# Tuning a nanobody against the thioester hydrolase YbgC

The target was the acyl-CoA thioester hydrolase YbgC from Bacteroidota: MIHSTHSIRVRYAETDPMKYVYYGNYATYFELGRVELFRSIGVSYDEIEKQGIWLPVSDYKIKYLKPALYDQKLEIHTFMRKIPGVRIEFEYEIYNENGIKITEASTTLFFLNSETQKVIKCPDFLMKLIEENWKEEEH

The starting nanobody was: QVQLQESGGGLVQAGGSLRLSCAASGSVISSSVTTWYRQAPGKQREWVATMQNNGRTDYASSVEGRFTLSRDNAKNTVYLQMNSLKPEDTAVYYCNLHYGRENYWGQGTQVTVSS

The two are predicted to dock like this:
């Protein structure tokens, strides 16, 4: 699997009248997580798109365990646990400054040729980077 | 199961240095995210520093420039070098290792910085 982390500090604009991060804003934290994961294996999301490859999200699941508040520092863990085919799956965990898991999530994306609008398999250049950086889990 | 053993804590005078070790069973450090937390008496546990599996590091602002993470993959160990220690660094330091689907915690090592 591939595992990366990044940190964000909750901004005021991300919170709602209850003082919590608005439930819809978590998707932007996970988008950053995917971007950082790809950077950790040597490719930017922008470089993928410039190769004529789009990655639309088909499925998004999230579980809110504890709220996040303005000015809290959050550590976002992003996991790729399966070698991609036509779909690429990501799992996410958010930890607060106390090391408590506050959020679990997952997204599924699929590879789309931006010119033909056809679903494709993970491109060879990206598959090579994924395989070169793949760490096997031990039990 | 992954087991963690923390070591290197102790008593040191202000301005001194200590090196904490977090040793994991098995060859898991290069495939894991290792995080140091600390908890002072009467306070909540706080994040100190993170080592990603690719070796990228990040630090809390209170320790940046004084603390340095490193690792030895052959020894399956992450180190926290703590320099220019201050009395406010006094705490129990905990190693957390996120590997696969699990979080593993060490038992903690006491660091005491006298003035």
């Amino acid at each position: 699997m591939i595992h990366s982390t990044h940190s964000i500090r909750v901004r005021y604009a991300e919170t709602d009248p209850m003082k919590y991060v608005y439930y819809g804003n978590y998707a932007t934290y996970f988008e950053l997580g995917r971007v950082e994961l790809f950077r950790s294996i040597g490719v930017s999301y922008d470089e993928i798109e410039k190769q004529g490859i789009w990655l639309p999200v088909s499925d998004y699941k999230i579980k809110y365990l504890k709220p996040a508040l303005y000015d809290q520092k959050l550590e976002i863990h992003t996991f790729m646990r399966k070698i991609p085919g036509v779909r690429i799956e990501f799992e996410y965990e958010i930890y607060n400054e106390n090391g408590i898991k506050i959020t679990e999530a997952s997204t599924t994306l699929f590879f789309l040729n931006s010119e033909t609008q056809k679903v494709i398999k993970c491109p060879d250049f990206l598959m090579k980077l994924i395989e070169e950086n793949w760490k096997e889990e031990e039990h | 199961q992954v087991q963690l053993q923390e070591s290197g804590g102790g008593l040191v005078q202000a301005g001194g240095s200590l090196r904490l070790s977090c040793a994991a069973s098995g060859s898991v450090i290069s495939s894991s995210v290792t995080t140091w937390y600390r908890q002072a008496p009467g306070k909540q546990r706080e994040w100190v520093a993170t080592m990603q599996n690719n070796g990228r590091t990040d630090y809390a602002s209170s320790v940046e420039g004084r603390f340095t993470l490193s690792r030895d993959n052959a020894k399956n160990t992450v180190y926290l070098q703590m320099n220019s220690l201050k009395p406010e660094d006094t705490a129990v330091y905990y190693c957390n290792l996120h590997y696969g689907r699990e979080n593993y915690w060490g038992q903690g090592t006491q660091v005491t910085v006298s003035s």

The site centered on a sheet of target strands bearing His3, Thr5, Glu75, His77, Phe79 and Tyr95, bordered by loops and the C-terminal tail. Numbering is sequential along each chain and follows no antibody scheme.

All structures and outcomes here were computed, with nothing measured in a lab. Each candidate was made from the template, meaning the best design so far, and compared with it.

## The CDR3 edge and the polar face of CDR2

The first candidate, Asn103Arg in CDR3, was predicted to improve binding. Asn103 had hydrogen-bonded to the target's Tyr95. Arginine lay against that tyrosine and reached the backbone of target Gly99, while the binder's His98 gained a hydrogen bond to target His77. A long side chain with a polar tip probably suited this spot because it could both cover the ring and bond beyond it. This became the template.

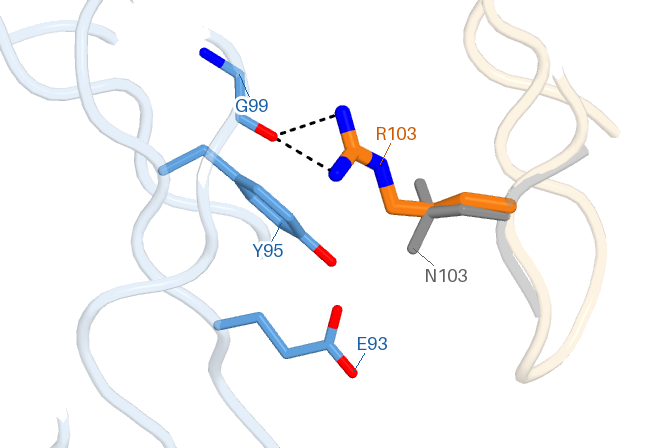
Asn103Arg near target Glu93, Tyr95 and Gly99, with the old side chain gray, the new one orange and target residues blue. In every panel, a dashed line is a polar contact in that particular model; the text counts only contacts that most of the models share.

With Asp58Glu in CDR2 and Glu102Arg in CDR3, predicted binding rose again. The longer Glu58 kept the salt bridge to target Lys73 and added a hydrogen bond to Ser7, though it sat near the similarly charged Glu75. Position 102 had no lasting target contact before or after. Both mutations were carried forward, and neither could be credited individually.

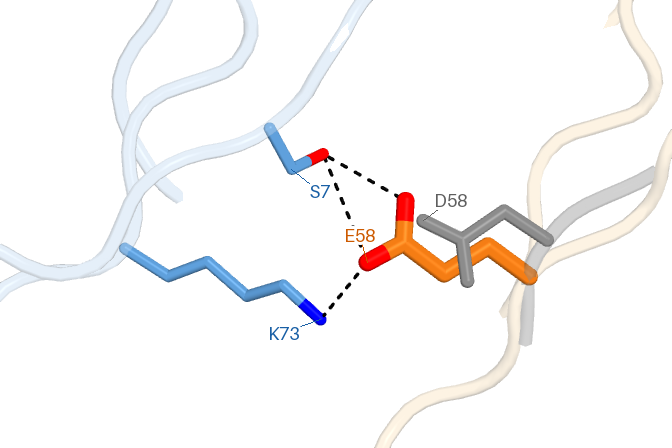
Asp58Glu with target Ser7 and Lys73.

Within CDR2, combining Gln52Arg with the reversion Glu58Asp left predicted affinity about the same. Gln52 had rested against target Thr5, bonding to its side chain and backbone. Arginine kept the side-chain bond and formed a salt bridge to target Glu75, but Asp58 only grazed Ser7 and Lys73. The binder's Thr50 also lost its bond to Glu75, and Val33 its contact with Thr5. Gains and losses may have canceled, and the template stayed.

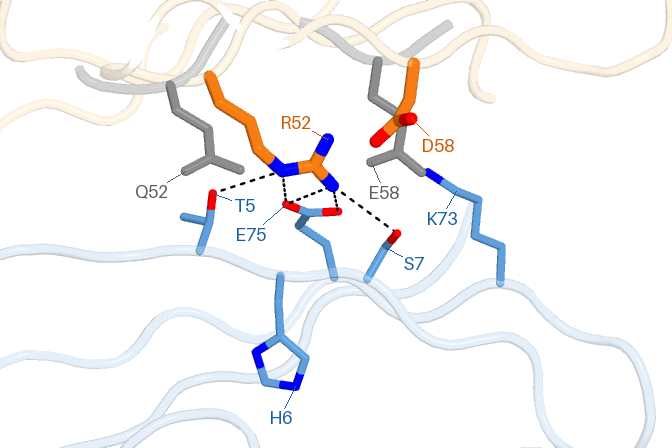
Gln52Arg and Glu58Asp with target Thr5, His6, Ser7, Lys73 and Glu75.

Gln52Arg alone was also expected to bind about as well as the template. This time arginine preserved glutamine's contacts with Thr5 while bridging to Glu75, and binder Arg101 gained a salt bridge to target Glu137. Thr50 again lost its bond to Glu75, so arginine may simply have replaced an existing partner for that acid. Gln52 was retained.

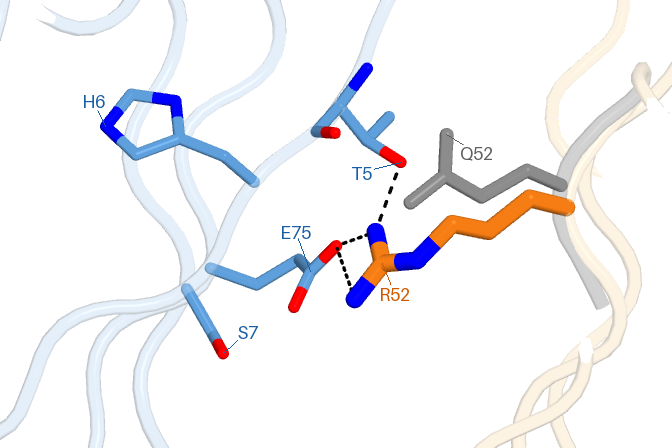
Gln52Arg with target Thr5, His6, Ser7 and Glu75.

## CDR3 over the sheet

Introducing Gly100Asn brought a decline in predicted binding. Glycine had only brushed target Met1, Phe79 and Arg81, whereas asparagine met Glu137 and hydrogen-bonded to the backbone of Glu138. Those new contacts did not explain the decline. Perhaps the loop needed glycine's conformational freedom, or the target's tail offered little useful grip.

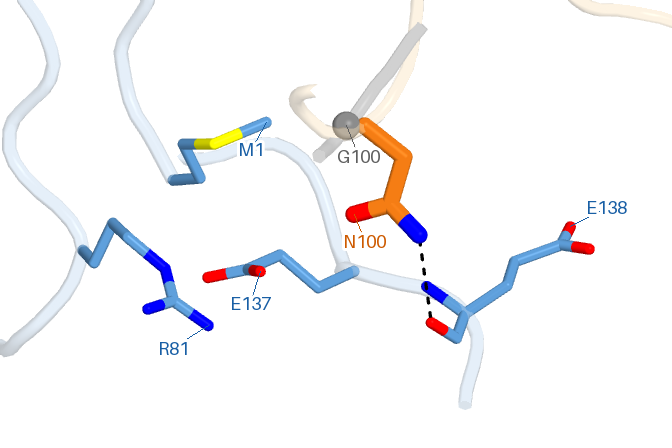
Gly100Asn with target Met1, Arg81, Glu137 and Glu138.

Next to the template, His98Asn was modelled as the weaker binder. The histidine had nestled among target His3, His77, Phe79 and Tyr95, with a hydrogen bond to His77. Asparagine touched just the two histidines and lost that bond. It was probably too small to stand in for a ring in this aromatic cluster.

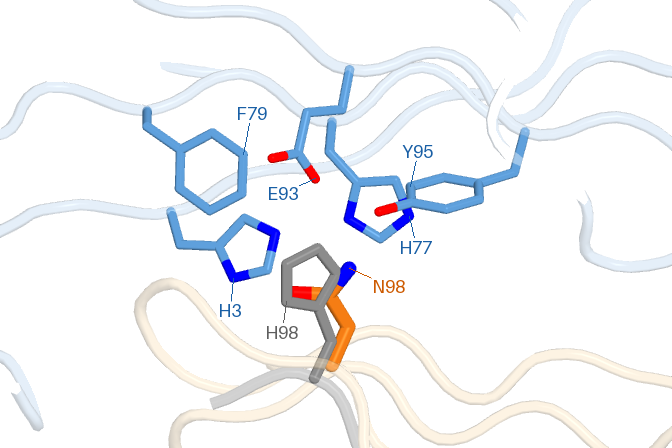
His98Asn with target His3, His77, Phe79, Glu93 and Tyr95.

Pairing Glu58Thr with His98Phe greatly reduced predicted binding. No reliable bound arrangement emerged, so the new contacts were unknown. Threonine could not supply Glu58's salt bridge to target Lys73, and phenylalanine lacked the ring nitrogens for bonding to His77. Either mutation, or both, could have been responsible.

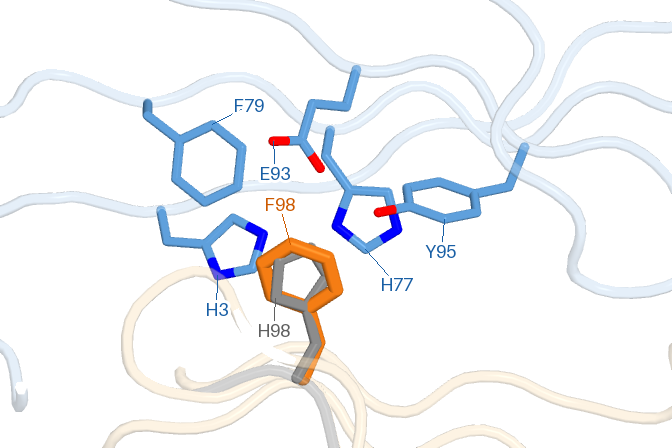
His98Phe with target His3, His77, Phe79, Glu93 and Tyr95.

## CDR2 and CDR3 around His3 and the neighboring strands

With Asn53Gln in CDR2, predicted binding improved greatly. Glutamine kept asparagine's hydrogen bond to the backbone of target His3 and also lay against His3 and Lys135. Next door, binder Asn54 gained a bond to the backbone of target Ser40, although Val33 lost contact with His77. The extra methylene apparently let the same amide chemistry cover more surface. This candidate became the template.

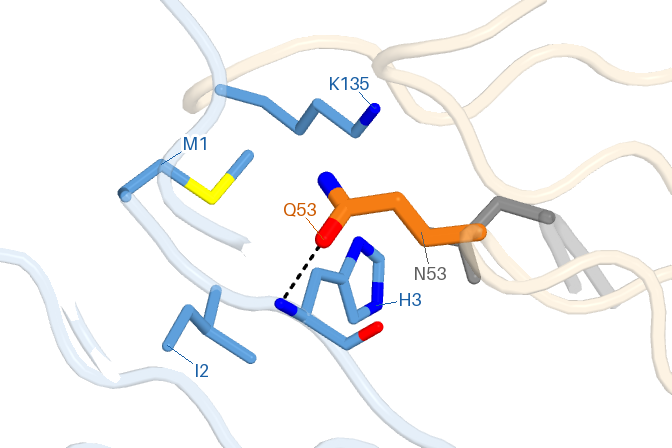
Asn53Gln with target Met1, Ile2, His3 and Lys135.

Within CDR3, Arg101Phe decreased the computed affinity. Arg101 had leaned against target Arg81, despite their shared charge, and formed a salt bridge with Glu91. Phenylalanine preserved the Arg81 contact and removed the repulsion, but gave up the bridge. That ion pair seemed to be worth more than the repulsion cost.

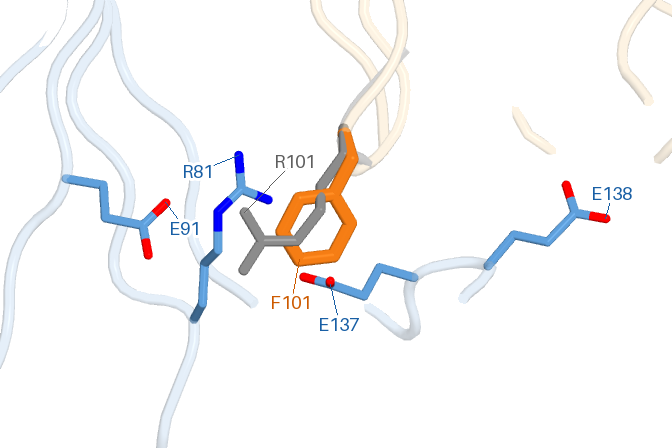
Arg101Phe with target Arg81, Glu91, Glu137 and Glu138.

The candidate carrying His98Phe and Gly100Asn was expected to bind far worse, and it could not be placed dependably on the target. In this template, His98 touched target His3, Phe79 and Tyr95, and the Gly100 backbone bonded to Arg81. Gly100Asn had already been unfavorable in an earlier template, so phenylalanine's share of the loss remained uncertain.

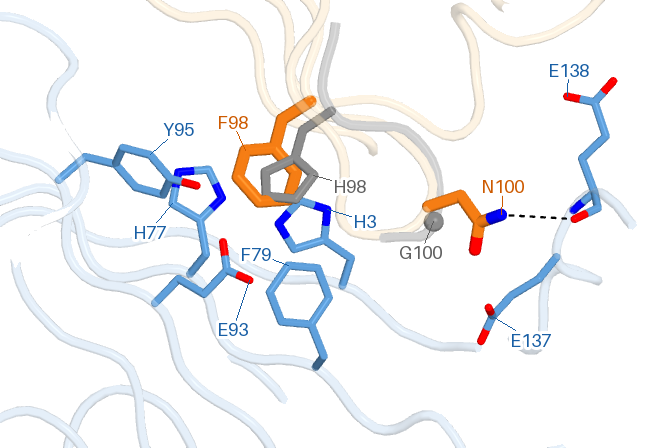
His98Phe and Gly100Asn with target His3, His77, Phe79, Glu93, Tyr95, Glu137 and Glu138.

Introducing Thr50Arg in CDR2 along with Arg103Met produced a steep fall in predicted binding. Arg50 exchanged threonine's hydrogen bond to target Glu75 for a salt bridge and also touched Thr5. Met103 stayed against Tyr95 but could not bond to the Gly99 backbone. Elsewhere, binder His98 gained a bond to Glu93, and framework Trp47 lost contact with Lys73. Crowding at position 50 and the missing polar tip at 103 were both plausible causes.

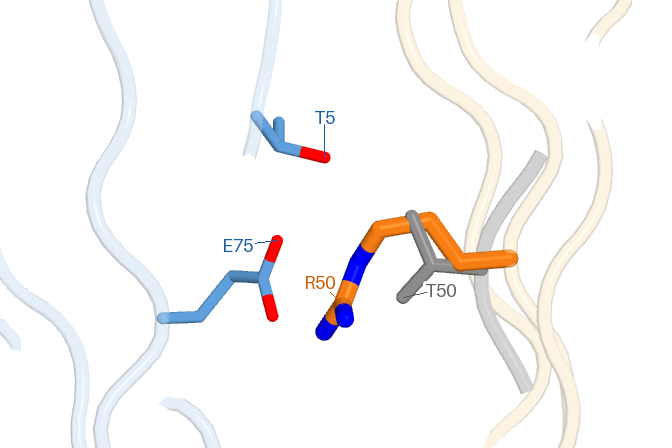
Thr50Arg with target Thr5 and Glu75.

Compared with the template, Arg103Ser was predicted to bind worse. Serine made no persistent target contact, giving up both Tyr95 and Gly99. This supported the idea that position 103 needed reach.

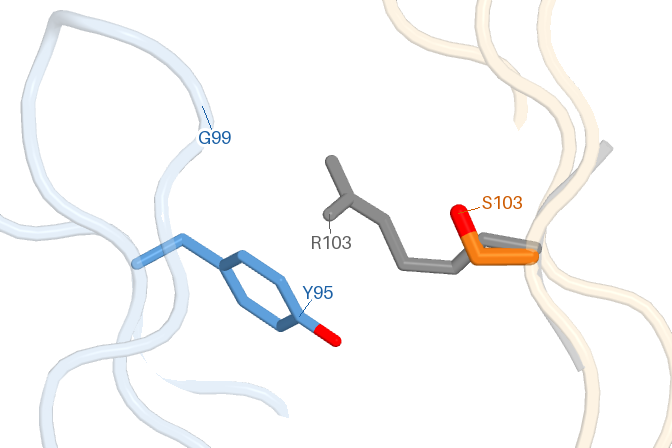
Arg103Ser with target Tyr95 and Gly99.

Asn54Gly together with His98Asp sharply reduced predicted binding. Gly54 lost the bond to the backbone of target Ser40. Asp98 kept contact with His3, lost Phe79 and Tyr95, and put a negative charge near target Glu93. Both mutations looked unfavorable, but their effects were not separated.

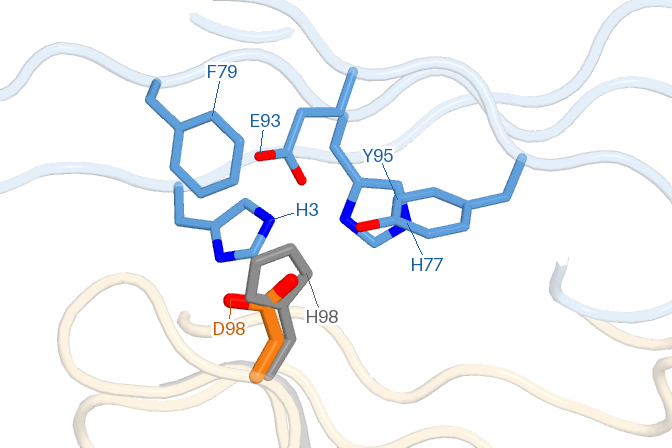
His98Asp with target His3, His77, Phe79, Glu93 and Tyr95.

With Gln53Val and His98Leu, predicted binding deteriorated severely, and no trustworthy complex was obtained. Valine lacked the length and amide that Gln53 had used at target His3, while leucine offered the aromatic cluster neither a flat ring nor a polar group. Again, the loss could not be assigned to either one.

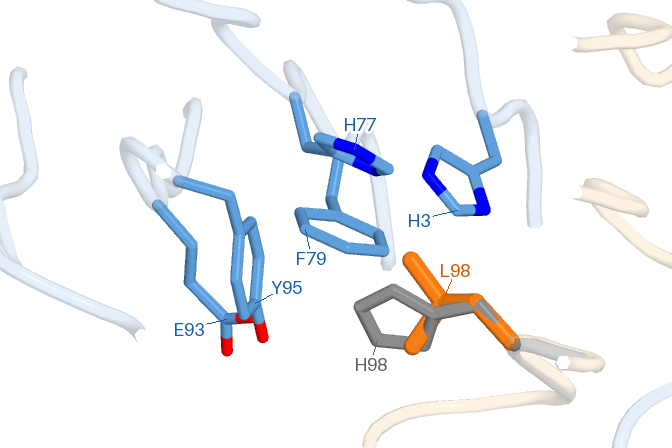
His98Leu, laid onto the earlier design's pose, with target His3, His77, Phe79, Glu93 and Tyr95.

## CDR1 beside the tail

Ser30Ile in CDR1 did not appreciably alter predicted affinity. Serine and isoleucine each only skimmed target Lys135, so the added hydrophobic bulk apparently found little to settle against. The template was kept.

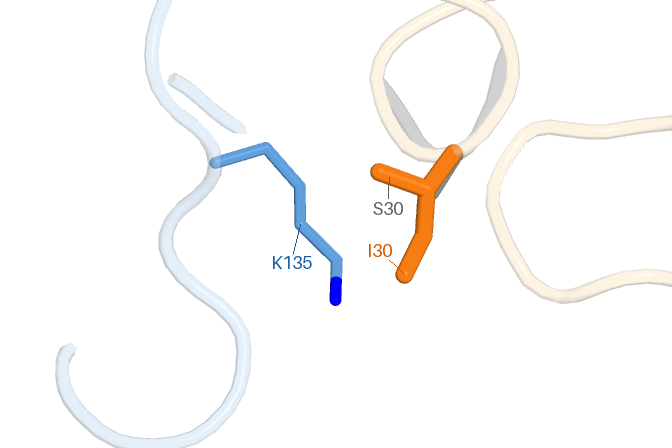
Ser30Ile with target Lys135.

## What the target wanted

The best design carried Asn53Gln, Asp58Glu, Glu102Arg and Asn103Arg. Its modelled interface was confident, and it was predicted to bind far better than the starting nanobody.

Its sequence was: QVQLQESGGGLVQAGGSLRLSCAASGSVISSSVTTWYRQAPGKQREWVATMQQNGRTEYASSVEGRFTLSRDNAKNTVYLQMNSLKPEDTAVYYCNLHYGRRRYWGQGTQVTVSS

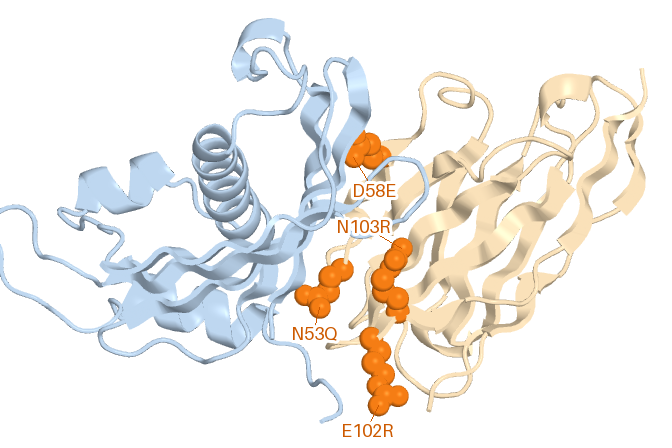
The final complex, with the target pale blue, the binder pale orange and side chains that differ from the start as orange spheres.

The predictions favored long side chains with polar tips: Gln53 at target His3 and Lys135, Arg103 across Tyr95 to Gly99, and Arg101 paired with Glu91. They also favored keeping Gly100 and the compact, polar ring of His98 in the aromatic cluster. Every candidate replacing His98 did worse, although only asparagine was tested alone.

Along CDR2, the preferred design used Thr50, Gln52, Asn54 and Glu58 to bond with target Glu75, Thr5, Ser40 and Ser7, respectively. Glu58 also paired with Lys73, but its advantage over aspartate was uncertain, since the reversion made little difference alongside Arg52. The binder's framework residues Tyr37, Arg45 and Trp47, never mutated, held the target's Glu97–Gly99 loop.

The predictions argued against shortening binder positions 98 or 103, adding a side chain at 100, or removing the charge at 101. An acid near target Glu93 was also suspect. Extra salt bridges to Glu75 and added bulk at binder position 30 brought no predicted benefit.